# Mutating a nanobody against a putative bacterial pterin-4-alpha-carbinolamine dehydratase

## The sequences and the site

The target, a putative pterin-4-alpha-carbinolamine dehydratase from bacteria, had this sequence: MTRPQIPDTAIPDGWTRDGDAIARRFTFANFSQAWGFMSRVALLAEAADHHPDWRNVWNRVDIRLTTHDAGGLTAKDTDLARAINDLKDDHRT

The starting binder was a nanobody of 122 residues: QVQLVESGGGSAQPGGSLRLSCAVSGSTDSIELAGWFRQAPGKQRELVARIARAGGITNYADSVKGRFTISRDNGWNTVYLQSNSLKPEDSAVYYCNVFTVPDVTGGIGEYWGQGTQVTVSS

The predicted pose of the binder on its target:
């Protein structure tokens, strides 16, 4: 039995497929806003028990999601991506 | 200063229900994640349930899925744990915790309550 693949239509707005992952860049007015966003993403990841591969340079946050032990994308990745999108929409400055 | 006060513990029969409450006061920062943990004598504290402000994300320990429900009021002044179909192995001290993030900057504050005892008769 093969595991269902994540089709392109299931990838949330703003995210793009990058190999076995999905990725999105978020840009803020300054570092404090980027850090506040990252703090909230960290707590989302804790709640979901699923964690990003990410980096921050000044006002930019690059987030990459994949399910490592599955060798690619799962619903965990797209569900977290969707929650991160909702967070960005709700906590803008 | 942030204070968390648990209530609603007590004794129950197997198959019974208890509703735990965690009153949160003194927080000026946004509460972004809340949870319930429990600790039985001689055991490590374990996660029971968590709820995030954003995304509607909840997470439950396998041992309580389908029986326990975490929720909160709209203002995040109170976090609840509805504990149904109780079993003797649910007996423990239950602790509430919350995580906060400042409105203007980042960083994470973590706060714990003092606990409330739940005892389910065998």
């Amino acid at each position: 039995m093969t595991r269902p693949q994540i089709p392109d239509t299931a990838i949330p707005d703003g995210w793009t497929r990058d190999g076995d992952a999905i990725a999105r860049r978020f840009t803020f007015a300054n570092f404090s806003q980027a850090w506040g966003f990252m703090s909230r993403v960290a707590l989302l990841a804790e709640a979901a028990d699923h964690h990003p591969d990410w980096r921050n340079v000044w006002n930019r946050v690059d987030i990459r999601l994949t399910t490592h032990d599955a060798g690619g994308l799962t619903a965990k990745d797209t569900d977290l991506a969707r929650a991160i999108n909702d967070l960005k929409d709700d906590h803008r400055t | 200063q942030v204070q968390l006060v648990e209530s609603g513990g007590g004794s129950a029969q197997p198959g019974g229900s208890l509703r735990l409450s965690c009153a949160v006061s003194g927080s000026t920062d946004s509460i972004e994640l809340a949870g319930w943990f429990r600790q039985a004598p001689g055991k490590q504290r374990e996660l029971v349930a968590r709820i995030a402000r954003a995304g509607g994300i909840t997470n439950y320990a396998d041992s309580v899925k389908g029986r326990f429900t975490i929720s909160r009021d709209n203002g995040w002044n109170t976090v609840y744990l509805q504990s149904n179909s109780l079993k003797p192995e649910d007996s423990a001290v239950y602790y509430c915790n919350v995580f906060t993030v400042p409105d203007v900057t980042g960083g994470i504050g973590e706060y714990w309550g003092q606990g409330t005892q739940v005892t389910v008769s065998s």

Residues are numbered sequentially along each chain, without an antibody numbering scheme. All structures, and all judgements of whether binding rose, fell or held, came from computation rather than experiment.

The site lay mainly on the target's helices, around Ser39 to Ala48 and Ala83 to Leu87. In the nanobody's CDR1, Glu32 formed a salt bridge with target Arg40, and Leu33 rested on target Leu43, Glu46 and Ala47. In CDR2, Arg50 paired with target Glu46, while Ala54 and Ile57 covered a patch of target leucines and alanines. CDR3 lay across target Ser39, Arg40 and Leu43.

## Round 1: Asn52 and Asn101

According to the prediction, asparagine in place of both Ala52 and Val101 made the binder far worse at holding the target. Ala52, in CDR2, had grazed target Leu44 and Ala47, and Val101, in CDR3, had packed against target Ser39 and Arg40. The variant could not be placed reliably. Burying polar amides may have been costly at either position.

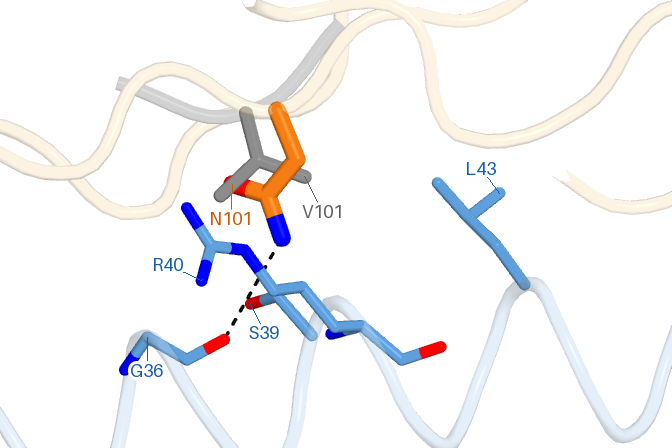
Asparagine in place of Val101 near target Ser39, Arg40 and Leu43, with the old side chain gray, the new one orange and target residues blue. These views use one predicted model apiece and draw its polar contacts as dashes; the text follows the consensus of the predictions, so the two can differ.

## Round 2: Ser54 and Glu103

Serine in place of Ala54, with glutamate in place of Asp103, boosted predicted binding, and both were carried forward. Ser54 only brushed target Leu44 and Leu87, where alanine had packed, and residue 103, in CDR3, remained at the fringe of target Arg40. These contacts did not explain the gain.

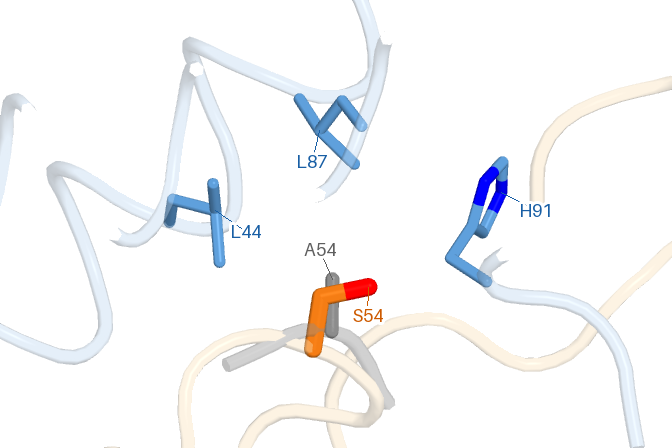
Serine in place of Ala54, beside target Leu44, Leu87 and His91.

## Round 3: Met103 and Lys106

As a result of methionine in place of Glu103 and lysine in place of Gly106, computed affinity decreased sharply. No trustworthy complex emerged. The CDR3 glycine had lain lightly against target Ser32, Trp35, Gly36 and Ser39, perhaps leaving no room for lysine, while methionine removed a negative charge near target Arg40.

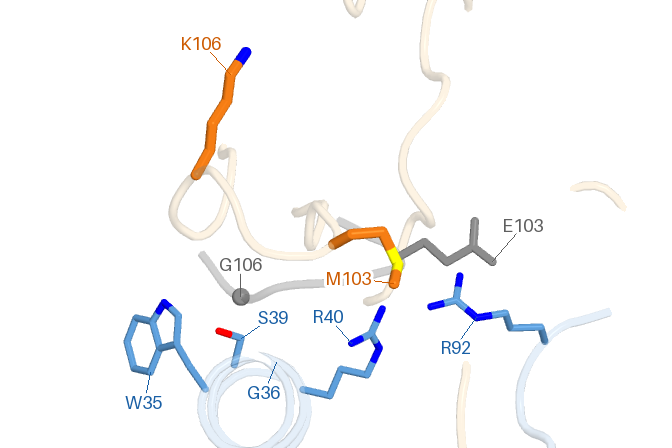
Lysine in place of Gly106 and methionine in place of Glu103, laid onto the earlier pose near target Trp35, Ser39 and Arg40.

## Round 4: Tyr54 and Tyr57

Tyrosine in place of both Ser54 and Ile57 yielded a tighter predicted binder, which became the best design so far. Tyr54 packed against target Asp86, Leu87 and Asp90 and hydrogen-bonded to Asp90 and His91. Tyr57 kept isoleucine's contacts with target Ala47 and Ala48, added Leu44, and hydrogen-bonded to the Leu80 backbone. Tyrosine plausibly suited this surface because its ring can cover nonpolar residues while its hydroxyl reaches polar groups.

Elsewhere, the binder's Glu103 gained a hydrogen bond to target His91, although Leu33 and Arg50 lost some packing around target Glu46.

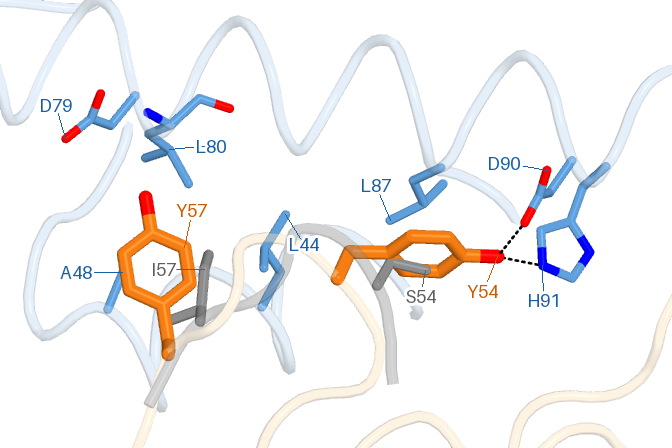
Tyrosine in place of Ser54 and Ile57, among target Leu44, Leu80, Leu87, Asp90 and His91.

## Round 5: His50 and Asp106

Histidine in place of Arg50, with aspartate in place of Gly106, was predicted to make the binder much worse at holding the target. The shorter, largely neutral histidine touched target Glu46 without the salt bridge, and Asp106 found no lasting partner. The binder's Asn59 and Gly107 also lost their hydrogen bonds to target Ala47 and Ser39, respectively, suggesting that both loops had been disturbed.

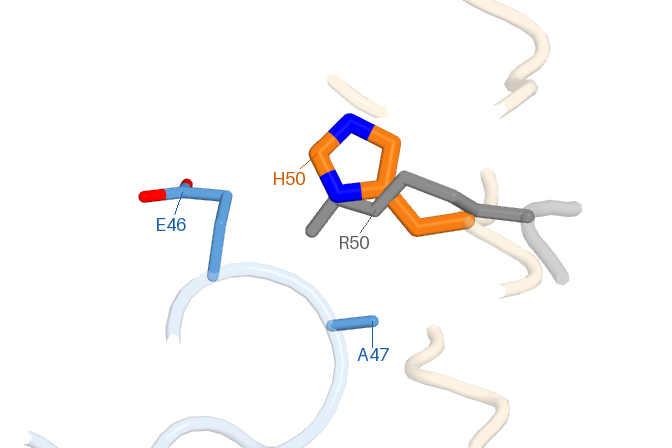
Histidine in place of Arg50, beside target Glu46 and Ala47.

## Round 6: Phe32 and Trp57

What phenylalanine in place of Glu32 and tryptophan in place of Tyr57 did was greatly reduce modelled binding. The variant's position on the target was uncertain. Phenylalanine could not reproduce the salt bridge to target Arg40, and tryptophan lacked the hydroxyl available for the target's Leu80 backbone; either loss might have mattered.

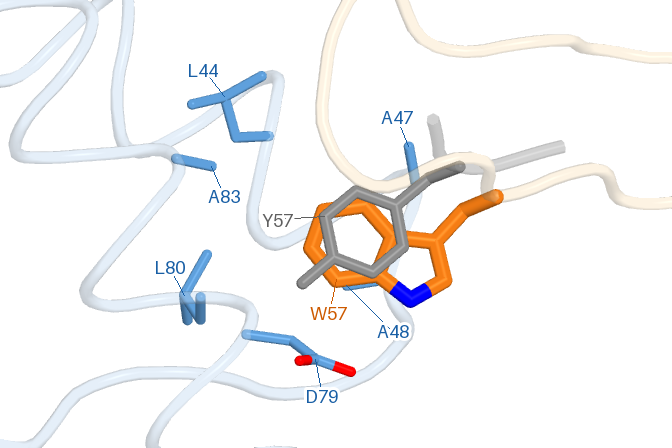
Tryptophan in place of Tyr57, near target Leu44, Ala48 and Leu80.

## Round 7: Ala54 and Leu57

With alanine in place of Tyr54 and leucine in place of Tyr57, predicted affinity decreased. Ala54 reached only target Leu44 and Leu87, and Leu57 only target Ala83. The hydrogen bonds of both tyrosines disappeared, as did that between the binder's Glu103 and target His91. Renewed packing by Leu33 and Arg50 apparently could not compensate.

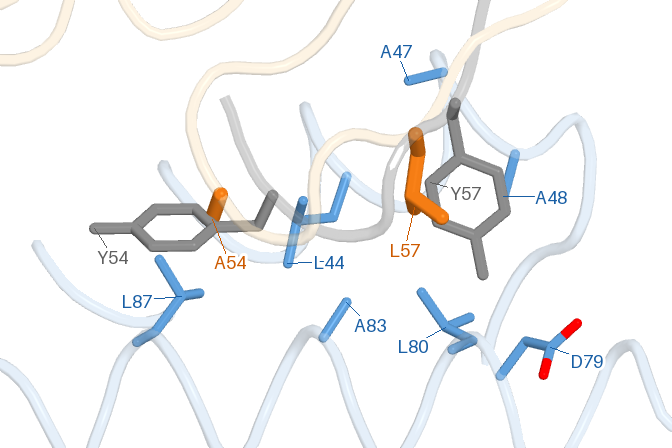
Alanine in place of Tyr54 and leucine in place of Tyr57, near target Leu44, Ala83 and Leu87.

## Round 8: Ile57 and Gly105

Isoleucine in place of Tyr57 and glycine in place of Thr105 yielded a binder predicted to be about equivalent to the best design so far, which was retained. Ile57 packed on target Ala47, Ala48 and Ala83 without the hydrogen bond to Leu80, and residue 105, in CDR3, still only skimmed target Ser32 and Gly36. The binder's Tyr54 and Glu103 lost their bonds to target His91, while Leu33 and Arg50 regained packing. The tie suggested that Tyr54 was the more important tyrosine, though the accompanying glycine left this unproven.

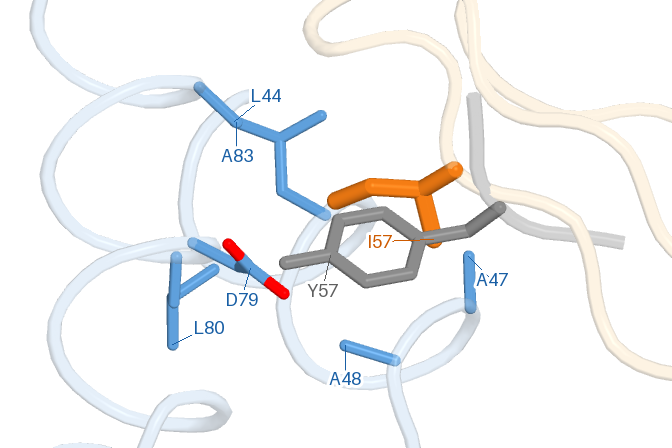
Isoleucine in place of Tyr57, near target Ala47, Ala48 and Ala83.

## Round 9: Ser106 and Glu108

According to the prediction, serine in place of Gly106 and glutamate in place of Ile108 left the binder far less able to hold the target. Neither new CDR3 residue kept a stable contact. Ile108 had packed on target Leu43, a poor partner for a carboxylate. The binder's Leu33 also lost Leu43, and Pro102 and Glu103 lost their hydrogen bonds to target Arg40 and His91, respectively.

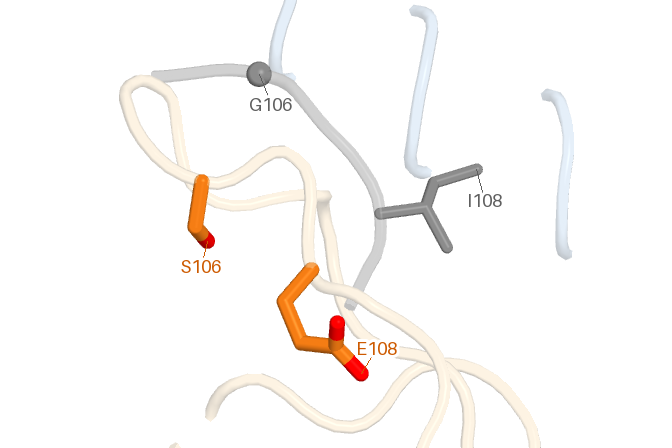
Serine in place of Gly106 and glutamate in place of Ile108, with the old binder laid onto the new pose and no target residue close enough to draw.

## Round 10: Gly30 and Trp50

Glycine in place of Ser30, with tryptophan in place of Arg50, reduced computed binding substantially. Residue 30, in CDR1, was marginal before and after. Trp50 packed on target Glu46 and Ala47 but formed no salt bridge, and the binder's Asn59 lost its hydrogen bond to the Ala47 backbone. That bond had also vanished in the His50 variant, so a ring here may have unsettled neighbouring Asn59.

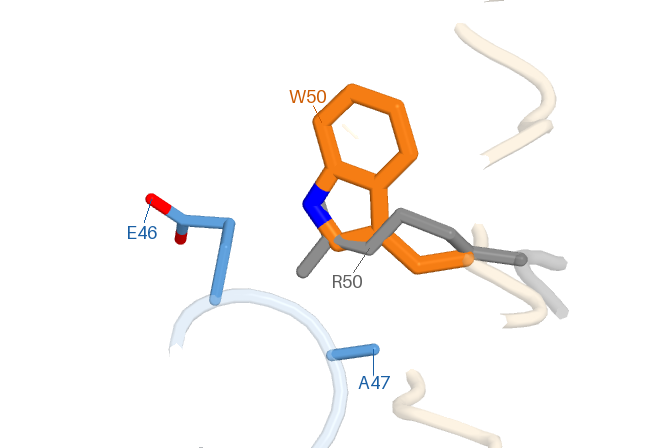
Tryptophan in place of Arg50, beside target Glu46 and Ala47.

## Round 11: Leu55 and Arg108

As a result of leucine in place of Gly55 and arginine in place of Ile108, expected affinity fell steeply. The modelling produced no dependable arrangement. Gly55, in CDR2, had just reached target Ala83, and leucine may have crowded the helix or strained the loop. Arginine, meanwhile, put a charge where isoleucine had met target Leu43.

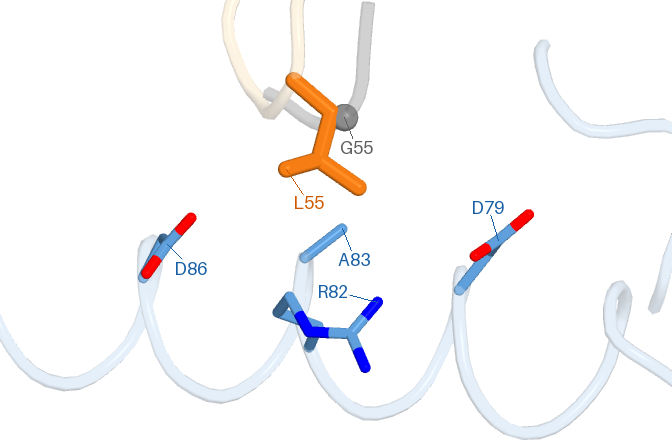
Leucine in place of Gly55, laid onto the earlier pose near target Asp79, Arg82, Ala83 and Asp86.

## Round 12: Ser54 and Leu101

Serine in place of Tyr54 and leucine in place of Val101 yielded a much looser predicted binder, with no well-defined binding mode. Serine was too short to replace the ring's contacts with target Asp86, Leu87 and Asp90. Yet earlier designs had accommodated Ser54, which cast suspicion on the fit of leucine against target Ser39 and Arg40.

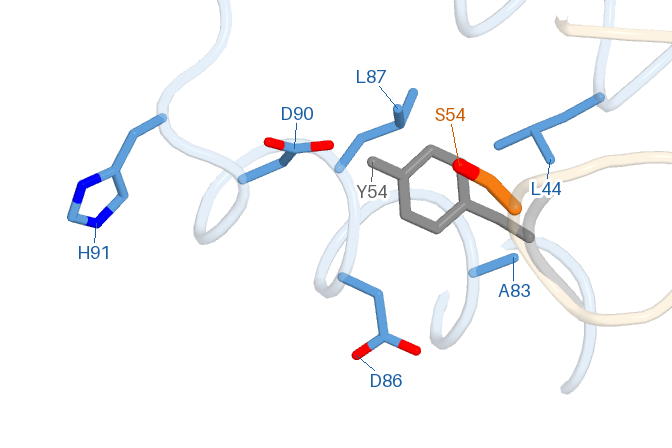
Serine in place of Tyr54, near target Asp86, Leu87 and Asp90.

## Round 13: Asp103 and Ile107

Aspartate in place of Glu103 and isoleucine in place of Gly107 made the binder no better or worse in the prediction, and were not adopted. Asp103 kept the hydrogen bond to target His91 and added a salt bridge to Arg40, although Tyr54 lost its own bond to His91. Ile107 gave up glycine's backbone bond to target Ser39, but Gly106 took it over, just as Val101 took over Pro102's bond to target Arg40. CDR3 thus seemed able to redistribute its backbone contacts.

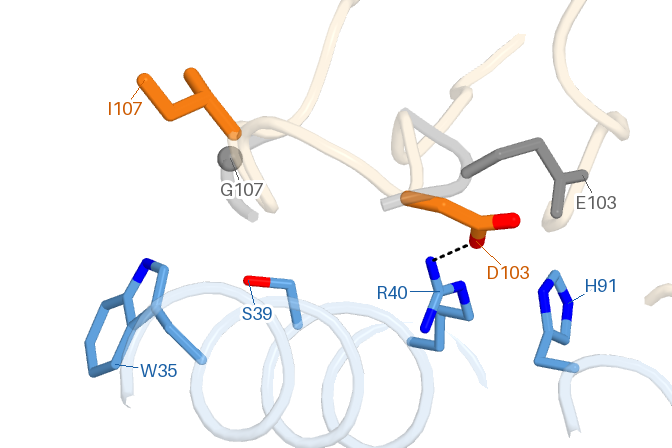
Aspartate in place of Glu103 and isoleucine in place of Gly107, near target Ser39, Arg40 and His91.

## Round 14: His54 and Leu108

What histidine in place of Tyr54 and leucine in place of Ile108 did was markedly reduce predicted binding. The smaller ring kept only target Leu87, losing the Asp86 and Asp90 packing and tyrosine's hydrogen bonds. Leu108 still packed on target Leu43 and added Ser39, so the visible damage lay more at position 54. The binder's Asn59 and Glu103 also lost their hydrogen bonds.

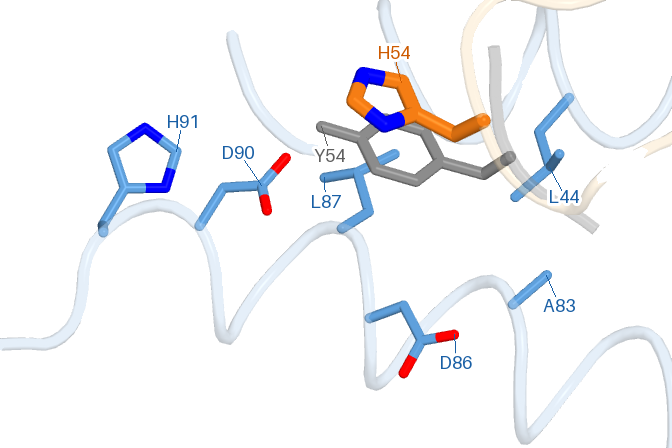
Histidine in place of Tyr54, near target Asp86, Leu87, Asp90 and His91.

## Round 15: Gln57 and Trp59

With glutamine in place of Tyr57 and tryptophan in place of Asn59, modelled affinity decreased greatly. Gln57 left the nonpolar patch of target Leu44, Ala47 and Ala48 and merely brushed Asp79 and Ala83. Trp59, also in CDR2, lost asparagine's packing and hydrogen bond at target Ala47. Both mutations therefore withdrew contacts from the same end of one target helix.

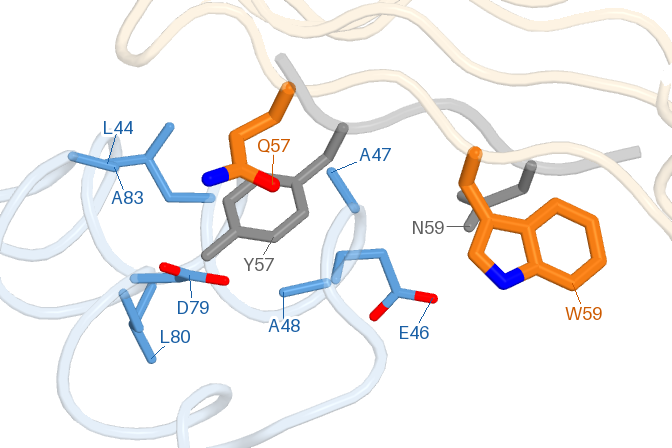
Glutamine in place of Tyr57 and tryptophan in place of Asn59, near target Ala47, Asp79 and Ala83.

## Round 16: Arg57 and Gln106

Arginine in place of Tyr57 and glutamine in place of Gly106 yielded a far looser binder in the model, one that could not be positioned with confidence. Arginine brought charge to the nonpolar patch around target Leu44 and Ala48. Glutamine, like the earlier replacements of Gly106, added a side chain where the loop may have needed glycine's flexibility or small size.

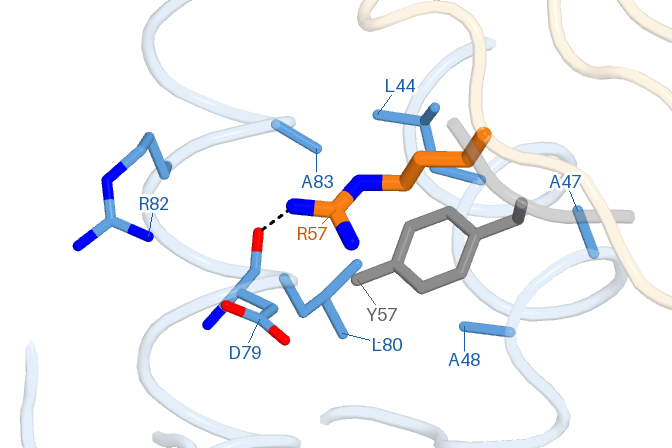
Arginine in place of Tyr57, near target Leu44, Ala48 and Leu80.

## Round 17: Arg59 and Tyr99

According to the prediction, arginine in place of Asn59 and tyrosine in place of Phe99 left the hold on the target about the same, and neither was kept. Arg59 exchanged the contacts with target Ala47 for packing and a salt bridge at Asp49, plausibly an even trade. Tyr99, in CDR3, covered target Leu43 as phenylalanine had.

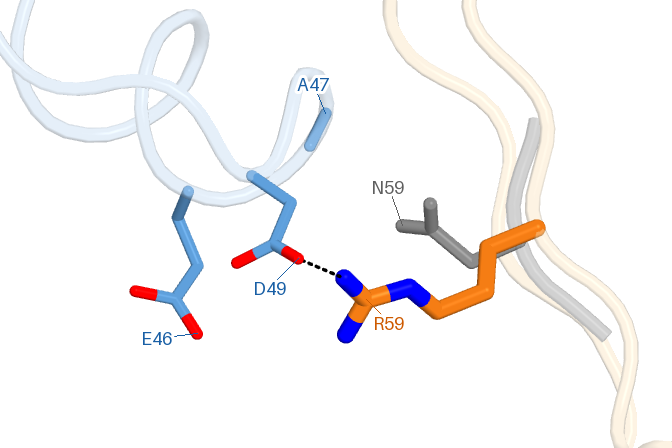
Arginine in place of Asn59, near target Ala47 and Asp49.

## Round 18: Asn30 and Phe54

Asparagine in place of Ser30, with phenylalanine in place of Tyr54, reduced expected binding. Residue 30 remained peripheral. Phe54 preserved the packing on target Asp86, Leu87 and Asp90 but not the hydrogen bonds to Asp90 and His91, and the binder's Glu103 also lost its bond to His91. This pointed to a role for the tyrosine hydroxyl, although the mutation was not tested alone.

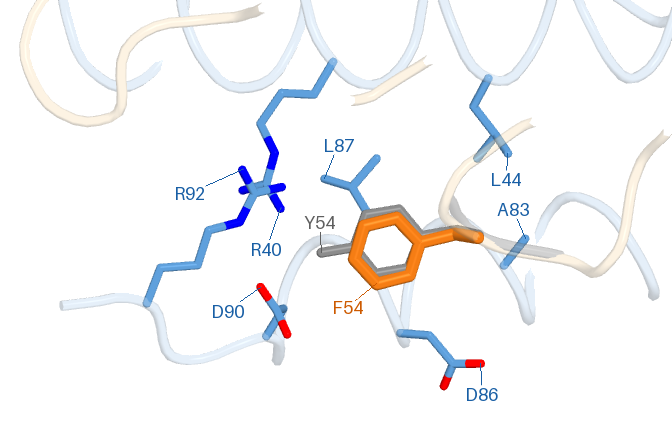
Phenylalanine in place of Tyr54, near target Asp86, Leu87 and Asp90.

## Round 19: Arg33 and Ala104

As a result of arginine in place of Leu33 and alanine in place of Val104, predicted affinity increased, and both were kept. Arg33 preserved leucine's packing on target Leu43 and added a hydrogen bond to its backbone, a natural use of a long aliphatic stem with a polar tip. Residue 104, in CDR3, only grazed target Ser32 before and after, so Arg33 was the likelier contributor. The gain came despite the loss of the binder's Arg50 salt bridge to target Glu46, Tyr54's bond to target His91 and Pro102's bond to target Arg40.

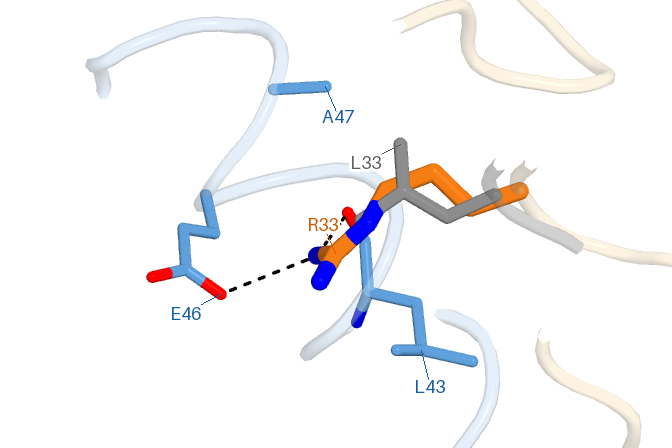
Arginine in place of Leu33, beside target Leu43, Glu46 and Ala47.

## The resulting design

The design from round 19 was the best overall: QVQLVESGGGSAQPGGSLRLSCAVSGSTDSIERAGWFRQAPGKQRELVARIARYGGYTNYADSVKGRFTISRDNGWNTVYLQSNSLKPEDSAVYYCNVFTVPEATGGIGEYWGQGTQVTVSS

It differed from the start at Arg33, Tyr54, Tyr57, Glu103 and Ala104, and was predicted to bind far better, through a confidently modelled interface.

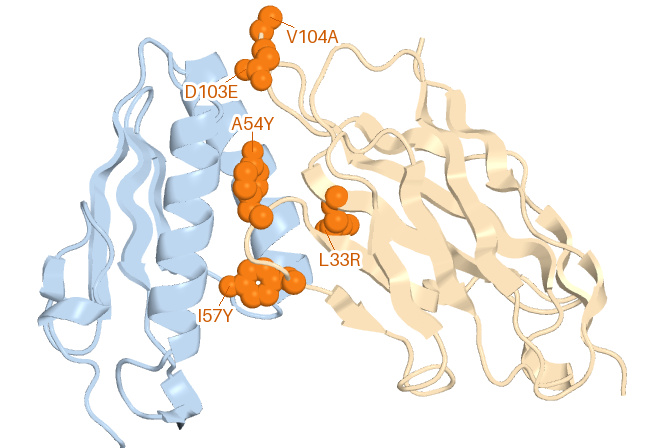
The final complex, with the target pale blue, the binder pale orange and side chains that differ from the start as orange spheres.

## What the target wanted from a binder

Because mutations came in pairs, preferences at single positions remained inferences. The predictions favored tyrosine at binder position 54, covering target Leu87 and hydrogen-bonding to Asp90, and tyrosine or isoleucine at 57, over target Ala47 and Ala48. Around target Leu43, they favored arginine at 33, phenylalanine or tyrosine at 99 and isoleucine at 108. Target Arg40 and His91 were well served by glutamate at 32 and either acidic residue at 103, with valine at 101 packing on Arg40. Position 59 accepted asparagine for the target's Ala47 backbone or arginine for its Asp49.

The predictions disfavored variants that replaced Gly106 or Val101, enlarged Ala52 or Gly55, or put charge at 108 or glutamine or arginine at 57. Rings in place of Arg50 also fared poorly, even though its salt bridge proved dispensable. Overall, the modelled interface rewarded side chains that covered the nonpolar helix surface while reaching a polar partner at its edge.